# Tuning a minibinder against a bacterial anti-sigma factor antagonist

The target is a bacterial anti-sigma factor antagonist: MQIERQSIGTVVVLSPKGRLDGTSCPAFEAEVLAALDSSAGRLAVDLAGLDYISSAGLRVLLIAAKRSKASGGKVVLSGMRPEIREVFDISGFSAIFQILPGRDEAIAAFA

The starting minibinder is: PKEYVDKVLAEMKKQGYSKDFIRKVKDIAREFEGLSESYMTKLQIKLFELFVEEGEPVLVVDKKGKVHTIMP

Here is the predicted structure of the unmutated complex.
């Protein structure tokens, strides 16, 4: 699994590609924690390249949300394909995250 | 919150989850007994975390009352 990382101003953007499953989630979690540390909790996750998310992947995002809030930042999600958005909707987690249509909107949410 | 947990418990019994795991879910249900609907997100997160910690597929109930499974 490829995870692209980009710093834009004070915001770090992570863009995982492919599947967030039991094999890929440890690496994703490590990247998320590193990004939160380097950005003082200001993290955008661009999910446009994601075609599958497991419960482990959702857990990593919950950890990110809790940790970013503790640092005074936030986690913004963007680009969800309909099948990914449905996972957030059925779990009730859509209410936890700021979800935006695309990467540019997500970065702008930190202005 | 009681209706949500009751649906989760019913599906756990139907799918044959262990008695020990079902008891842990019942313990969480007891913690939220009598609490208002404003605690629903906290209940959902706590159940979600328990299922993930157990290494089991996560059972969630949508707003129509249907039970879904989120795979590890």

Every structure and outcome here is computed, with a prediction of the interface, rather than an assay, deciding each verdict.

## Helix 3 and the C-terminal strand

If we swap the binder's Glu49→Val, it is predicted to bind the target worse. Glu49, on helix 3, forms a salt bridge with target Lys66. The short, uncharged valine only grazes target Arg59, and binder Thr41 also loses target Ile96. The missing charge pair is the likely cost. The starting design remains the incumbent, the best so far, on which each mutant is built.

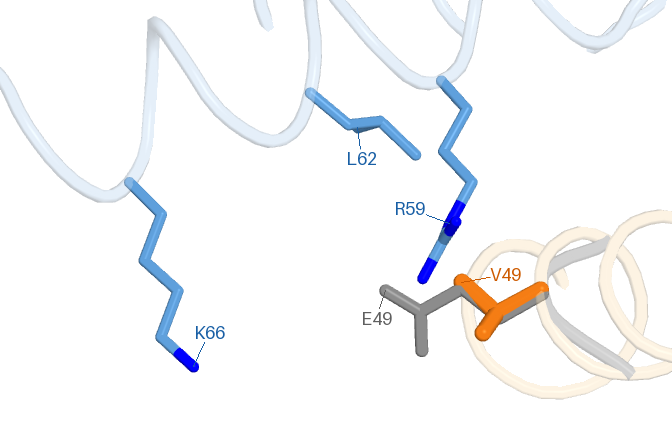
Glu49→Val, with the old side chain gray, the new one orange, and target Arg59, Leu62 and Lys66 blue. Dashes in these pictures mark polar contacts in a single prediction; some don't hold up in repeat predictions, and the text doesn't count them.

What Glu49→Trp and Ile70→Val do together, basically, is reduce predicted binding. Tryptophan trades the salt bridge for packing against target Arg59, Leu62 and Ile63. On strand 2, the smaller valine keeps target Ser55 and adds Ser54 but no longer reaches Leu58 or Val87. Binder Thr41 and Val52 lose their contacts too. Either swap could be responsible, and neither is kept.

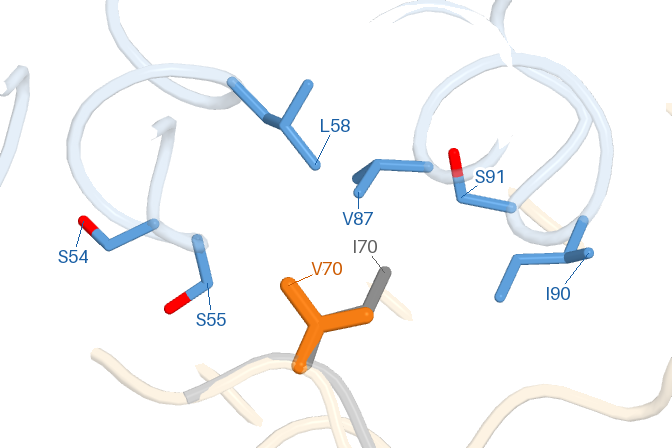
Ile70→Val beside target Ser54, Ser55, Leu58, Val87, Ile90 and Ser91.

With Ile70→Ser and Pro72→Tyr in place, the binder is expected to bind far worse. In the incumbent, Ile70 rests against target Ser55, Leu58 and Val87, while the terminal Pro72 skims target Tyr52, Ser54 and Ser55. The mutant cannot be placed reliably, so there are no new contacts to read. I suspect the loss of the hydrophobic isoleucine, but this pair cannot isolate it.

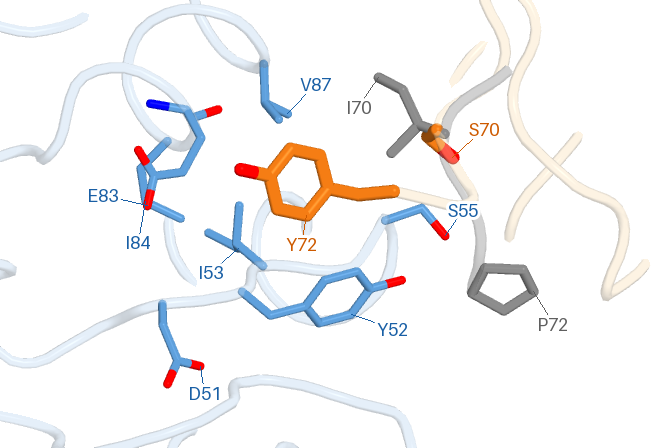
Pro72→Tyr and Ile70→Ser laid onto the earlier design's pose, near target Tyr52, Ser55, Glu83 and Val87.

Assessed alone, Ile70→Glu underperforms the incumbent by a wide margin in the prediction. Again no trustworthy arrangement of the complex emerges, so changing this one position is enough to upset it. A carboxylate is costly to bury beside target Leu58 and Val87, and that patch probably needs a nonpolar partner.

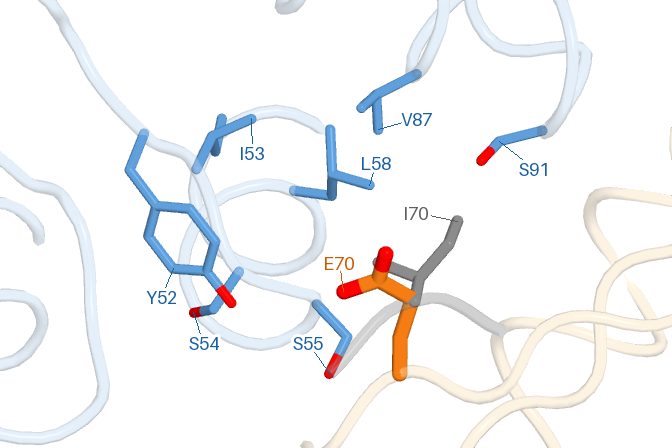
Ile70→Glu with target residues including Ser55, Leu58, Val87 and Ser91.

Relative to the incumbent, Phe48→Trp is predicted to bind worse. From helix 3, Phe48 nestles among target Ser55, Leu58, Arg59, Leu62 and Phe93. Tryptophan keeps those partners, adds target Ser91 and hydrogen-bonds to the Ser55 backbone, while binder Gln44 and Val52 gain target Phe93 and Ala56, respectively. However, binder Ile70 loses target Leu58, so the larger ring may win its contacts at a neighbour's expense.

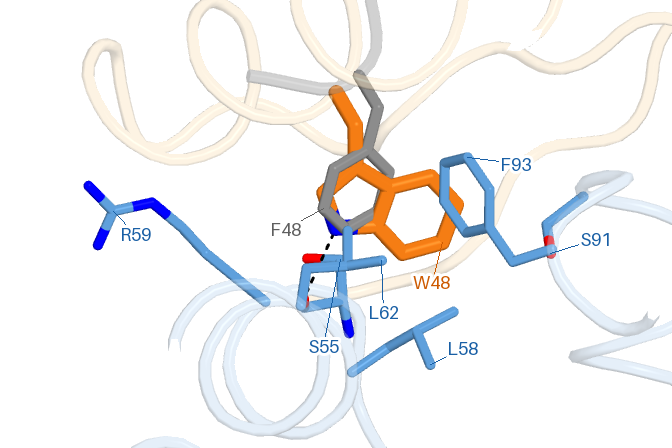
Phe48→Trp among target Ser55, Leu58, Arg59, Leu62, Ser91 and Phe93.

## Helix 2 and the loop behind the interface

All told, the Phe21→Leu mutant binds the target more strongly in the model. Neither residue at this helix 2 position makes a lasting contact with the target, so the contacts do not explain the gain. Leucine may subtly alter the binder's own packing, though that is a guess. This mutant becomes the incumbent.

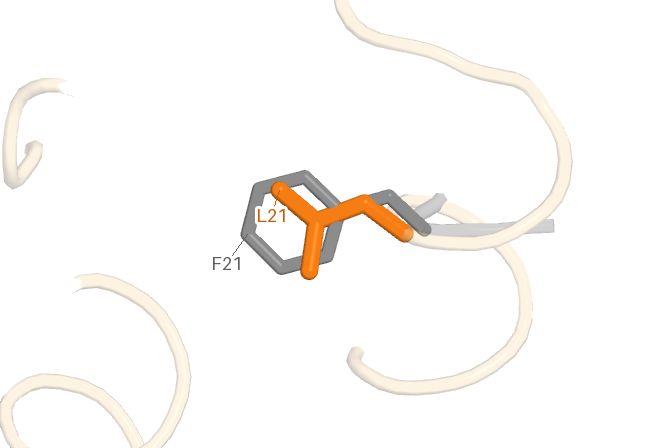
Phe21→Leu, with no target residue close enough to draw.

If Leu35→Lys is made, the binder is expected to bind about equally well. This loop position has no stable partner on the target before or after, which may be why trading a hydrophobic side chain for a charged one matters so little. The incumbent keeps Leu35.

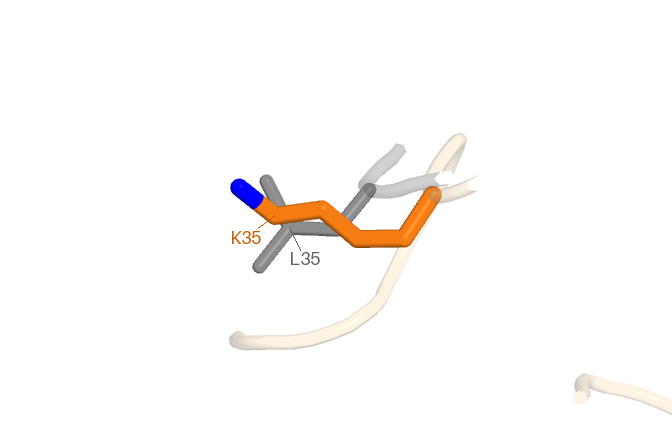
Leu35→Lys, with no target residue in range.

## Helix 3 and strand 1 at the contact face

What Ile45→Tyr and Asp62→Met do is sharply reduce predicted binding. Ile45, on helix 3, leans on target Ile96, whereas tyrosine finds no steady partner. On strand 1, methionine only brushes target Ile90, as the aspartate does. Binder Glu49 gains a salt bridge to target Arg59 and binder Ile70 reaches target Ser91, but binder Thr41 and Val60 lose target Ile96 and Ser91, respectively. The bulky tyrosine looks the likelier culprit, though the swaps are not separated. Both are dropped.

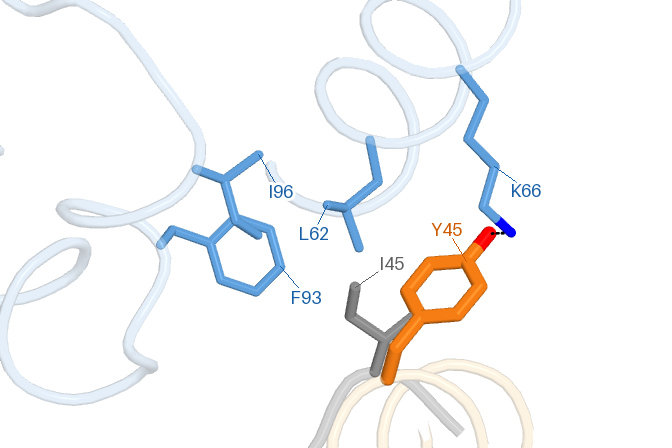
Ile45→Tyr near target Leu62, Lys66, Phe93 and Ile96.

With Phe48→Trp in place, now on the Leu21 background, modelled binding is far worse. The indole again hydrogen-bonds to the backbone of target Ser55 and reaches Ser91, but this time it gives up target Arg59, and binder Ile70 loses both Leu58 and Val87 on the target. Seeing Ile70 disturbed on both backgrounds suggests that tryptophan is too large for the site they share.

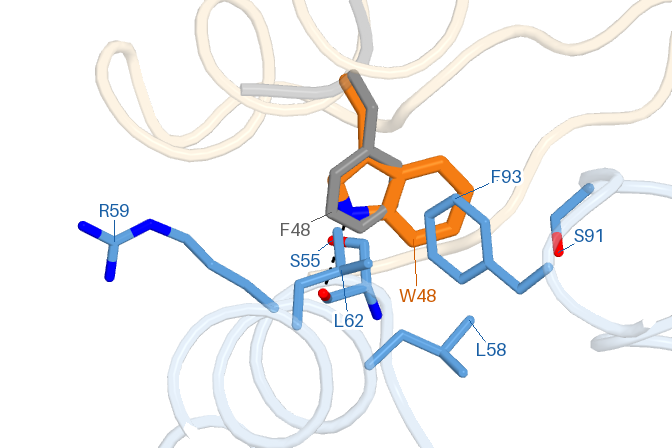
Phe48→Trp surrounded by target Ser55, Leu58, Arg59, Leu62, Ser91 and Phe93.

Assessed next, Val52→Gln outperforms the incumbent in the prediction. Valine, on helix 3, lies against target Ser55 and Arg59. Glutamine keeps both and adds a hydrogen bond to that serine, as suits an amide beside polar residues. Binder Ile45 and Glu49 also pick up target Leu62, and binder Asp62 settles onto target Ile90, while binder Thr41 and Ile70 lose target Ile96 and Val87, respectively. The gain could come from the hydrogen bond or from this wider adjustment. Gln52 is carried forward.

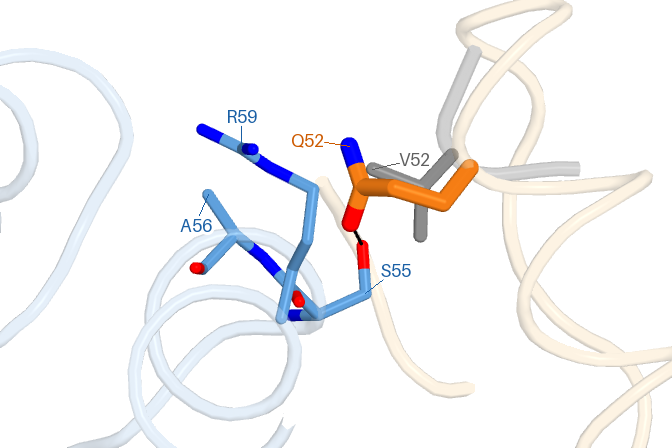
Val52→Gln beside target Ser55, Ala56 and Arg59.

## Helices 1 and 2, behind the contact face

All told, the mutant with Lys13→Arg and Gln15→Arg has about the same predicted binding as the incumbent. Neither helix 1 position engages the target consistently, before or after. Binder Ile70 recovers target Val87, but neither that nor the extra positive charge brings an evident benefit, and the swaps are not kept.

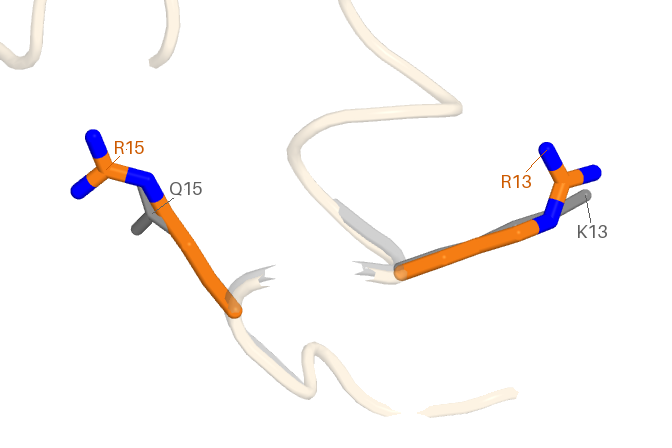
Lys13→Arg and Gln15→Arg, with no target residue near enough to show.

If we make Lys26→Glu, the binder is predicted to bind about as well as before. This reverses a charge on helix 2, but neither side chain holds a contact with the target, so there is presumably no pairing across the interface to make or break. The incumbent stands.

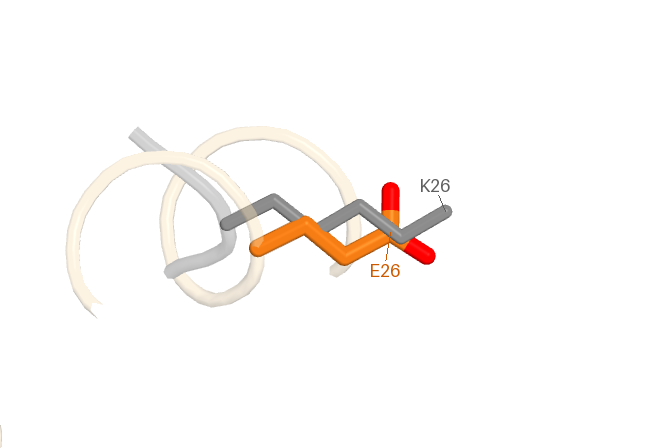
Lys26→Glu, with no target residue within drawing distance.

## The rim and centre of the interface

What Pro1→Met and Val60→Ala do, basically, is boost predicted binding. The binder's first residue has no steady target contact either way. On strand 1, Val60 sits against target Ile90 and Ser91, which alanine hardly reaches. Meanwhile binder Ile70 gains target Val87 and Ile90, and binder Ile45 loses target Ile96. A smaller residue at position 60 may let Ile70 seat more fully, but neither swap can be credited alone. Both enter the incumbent.

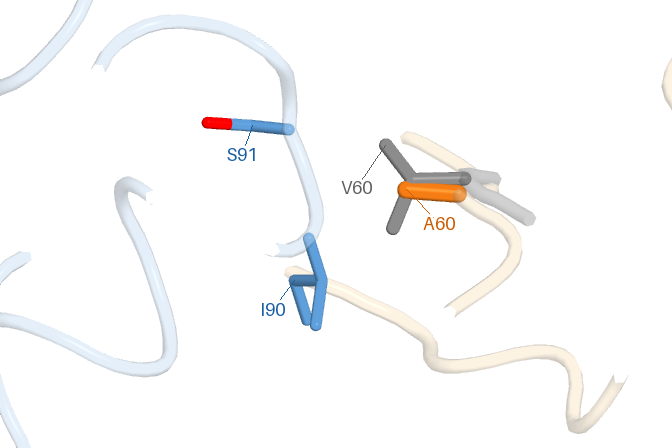
Val60→Ala opposite target Ile90 and Ser91.

With the reversion Gln52→Val in place, the binder is expected to bind about the same. Valine retains target Arg59 but gives up both the hydrogen bond and the packing with target Ser55. That bond therefore seems dispensable here, and glutamine's earlier advantage probably depends on the surrounding sequence. The incumbent keeps Gln52.

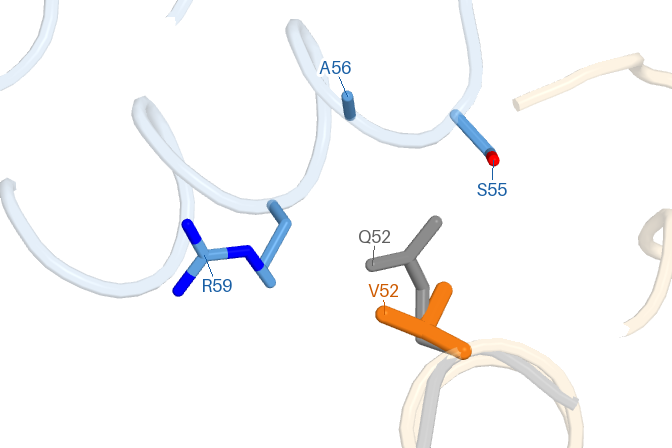
Gln52→Val next to target Ser55, Ala56 and Arg59.

Assessed by itself, Ile45→Phe falls far below the incumbent in predicted binding. Isoleucine now packs against target Leu62 and Phe93. The ring keeps Phe93 but leaves Leu62 for target Gly92 and Ile96, and binder Thr41 loses target Ala95. Hydrophobicity alone is apparently not enough: the site seems to prefer a compact aliphatic shape, which also fits the earlier tyrosine mutant.

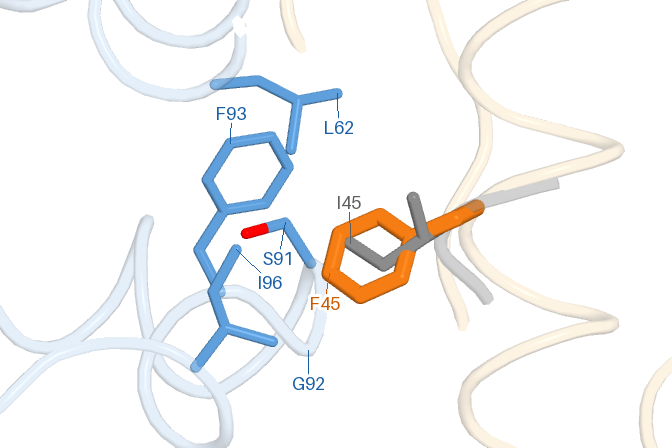
Ile45→Phe among target Leu62, Ser91, Gly92, Phe93 and Ile96.

Relative to the incumbent, Phe48→His is computed to bind far worse. Histidine keeps target Ser55, Leu58 and Phe93 and hydrogen-bonds to the Ser55 backbone, but loses target Arg59 and Leu62. Binder Gln52 loses its hydrogen bond and binder Ile70 loses target Ile90. New contacts from binder Ile45 to target Ile96 and binder Gln52 to target Ala56 do not compensate. The smaller, more polar ring probably fills this largely hydrophobic pocket poorly.

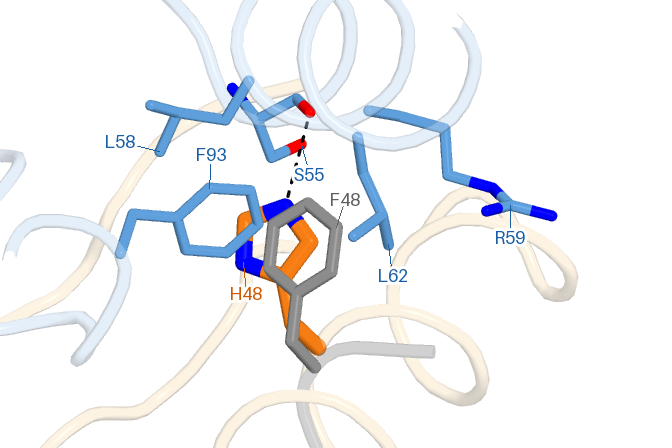
Phe48→His among target Ser55, Leu58, Arg59, Leu62 and Phe93.

## The whole interface

The best design carries Pro1→Met, Phe21→Leu, Val52→Gln and Val60→Ala. Its interface is modelled with confidence, and it is predicted to bind far better than the start.

Its sequence is: MKEYVDKVLAEMKKQGYSKDLIRKVKDIAREFEGLSESYMTKLQIKLFELFQEEGEPVLAVDKKGKVHTIMP

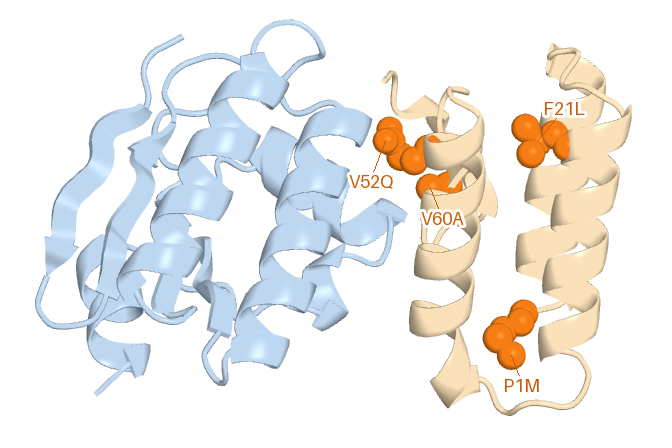
The final complex, with the target pale blue, the binder pale orange and the side chains that differ from the start as orange spheres.

The predictions favor a closely fitted hydrophobic centre built from binder positions 48, 70 and 45. Position 48 wants phenylalanine against target Leu58, Leu62 and Phe93. Position 70 wants isoleucine against target Leu58, Val87 and Ile90, next to the backbone hydrogen bond from binder Met71 to target Ser55. Position 45 wants a branched aliphatic side chain against target Leu62 and Phe93.

Around that centre, they favor glutamate at binder position 49, paired with target Lys66, and glutamine at 52, although valine does as well in the final background. They also favor the binder's small Ala60, tested only alongside Met1, and its Leu21, for reasons the contacts do not reveal. The charge changes tried away from the interface make little difference.

The predictions argue against aromatic rings at binder position 45, charged or small polar residues at 70, and giving up the salt bridge at 49. They also disfavor tryptophan or histidine at 48, where a new hydrogen bond does not appear to make up for disturbed packing.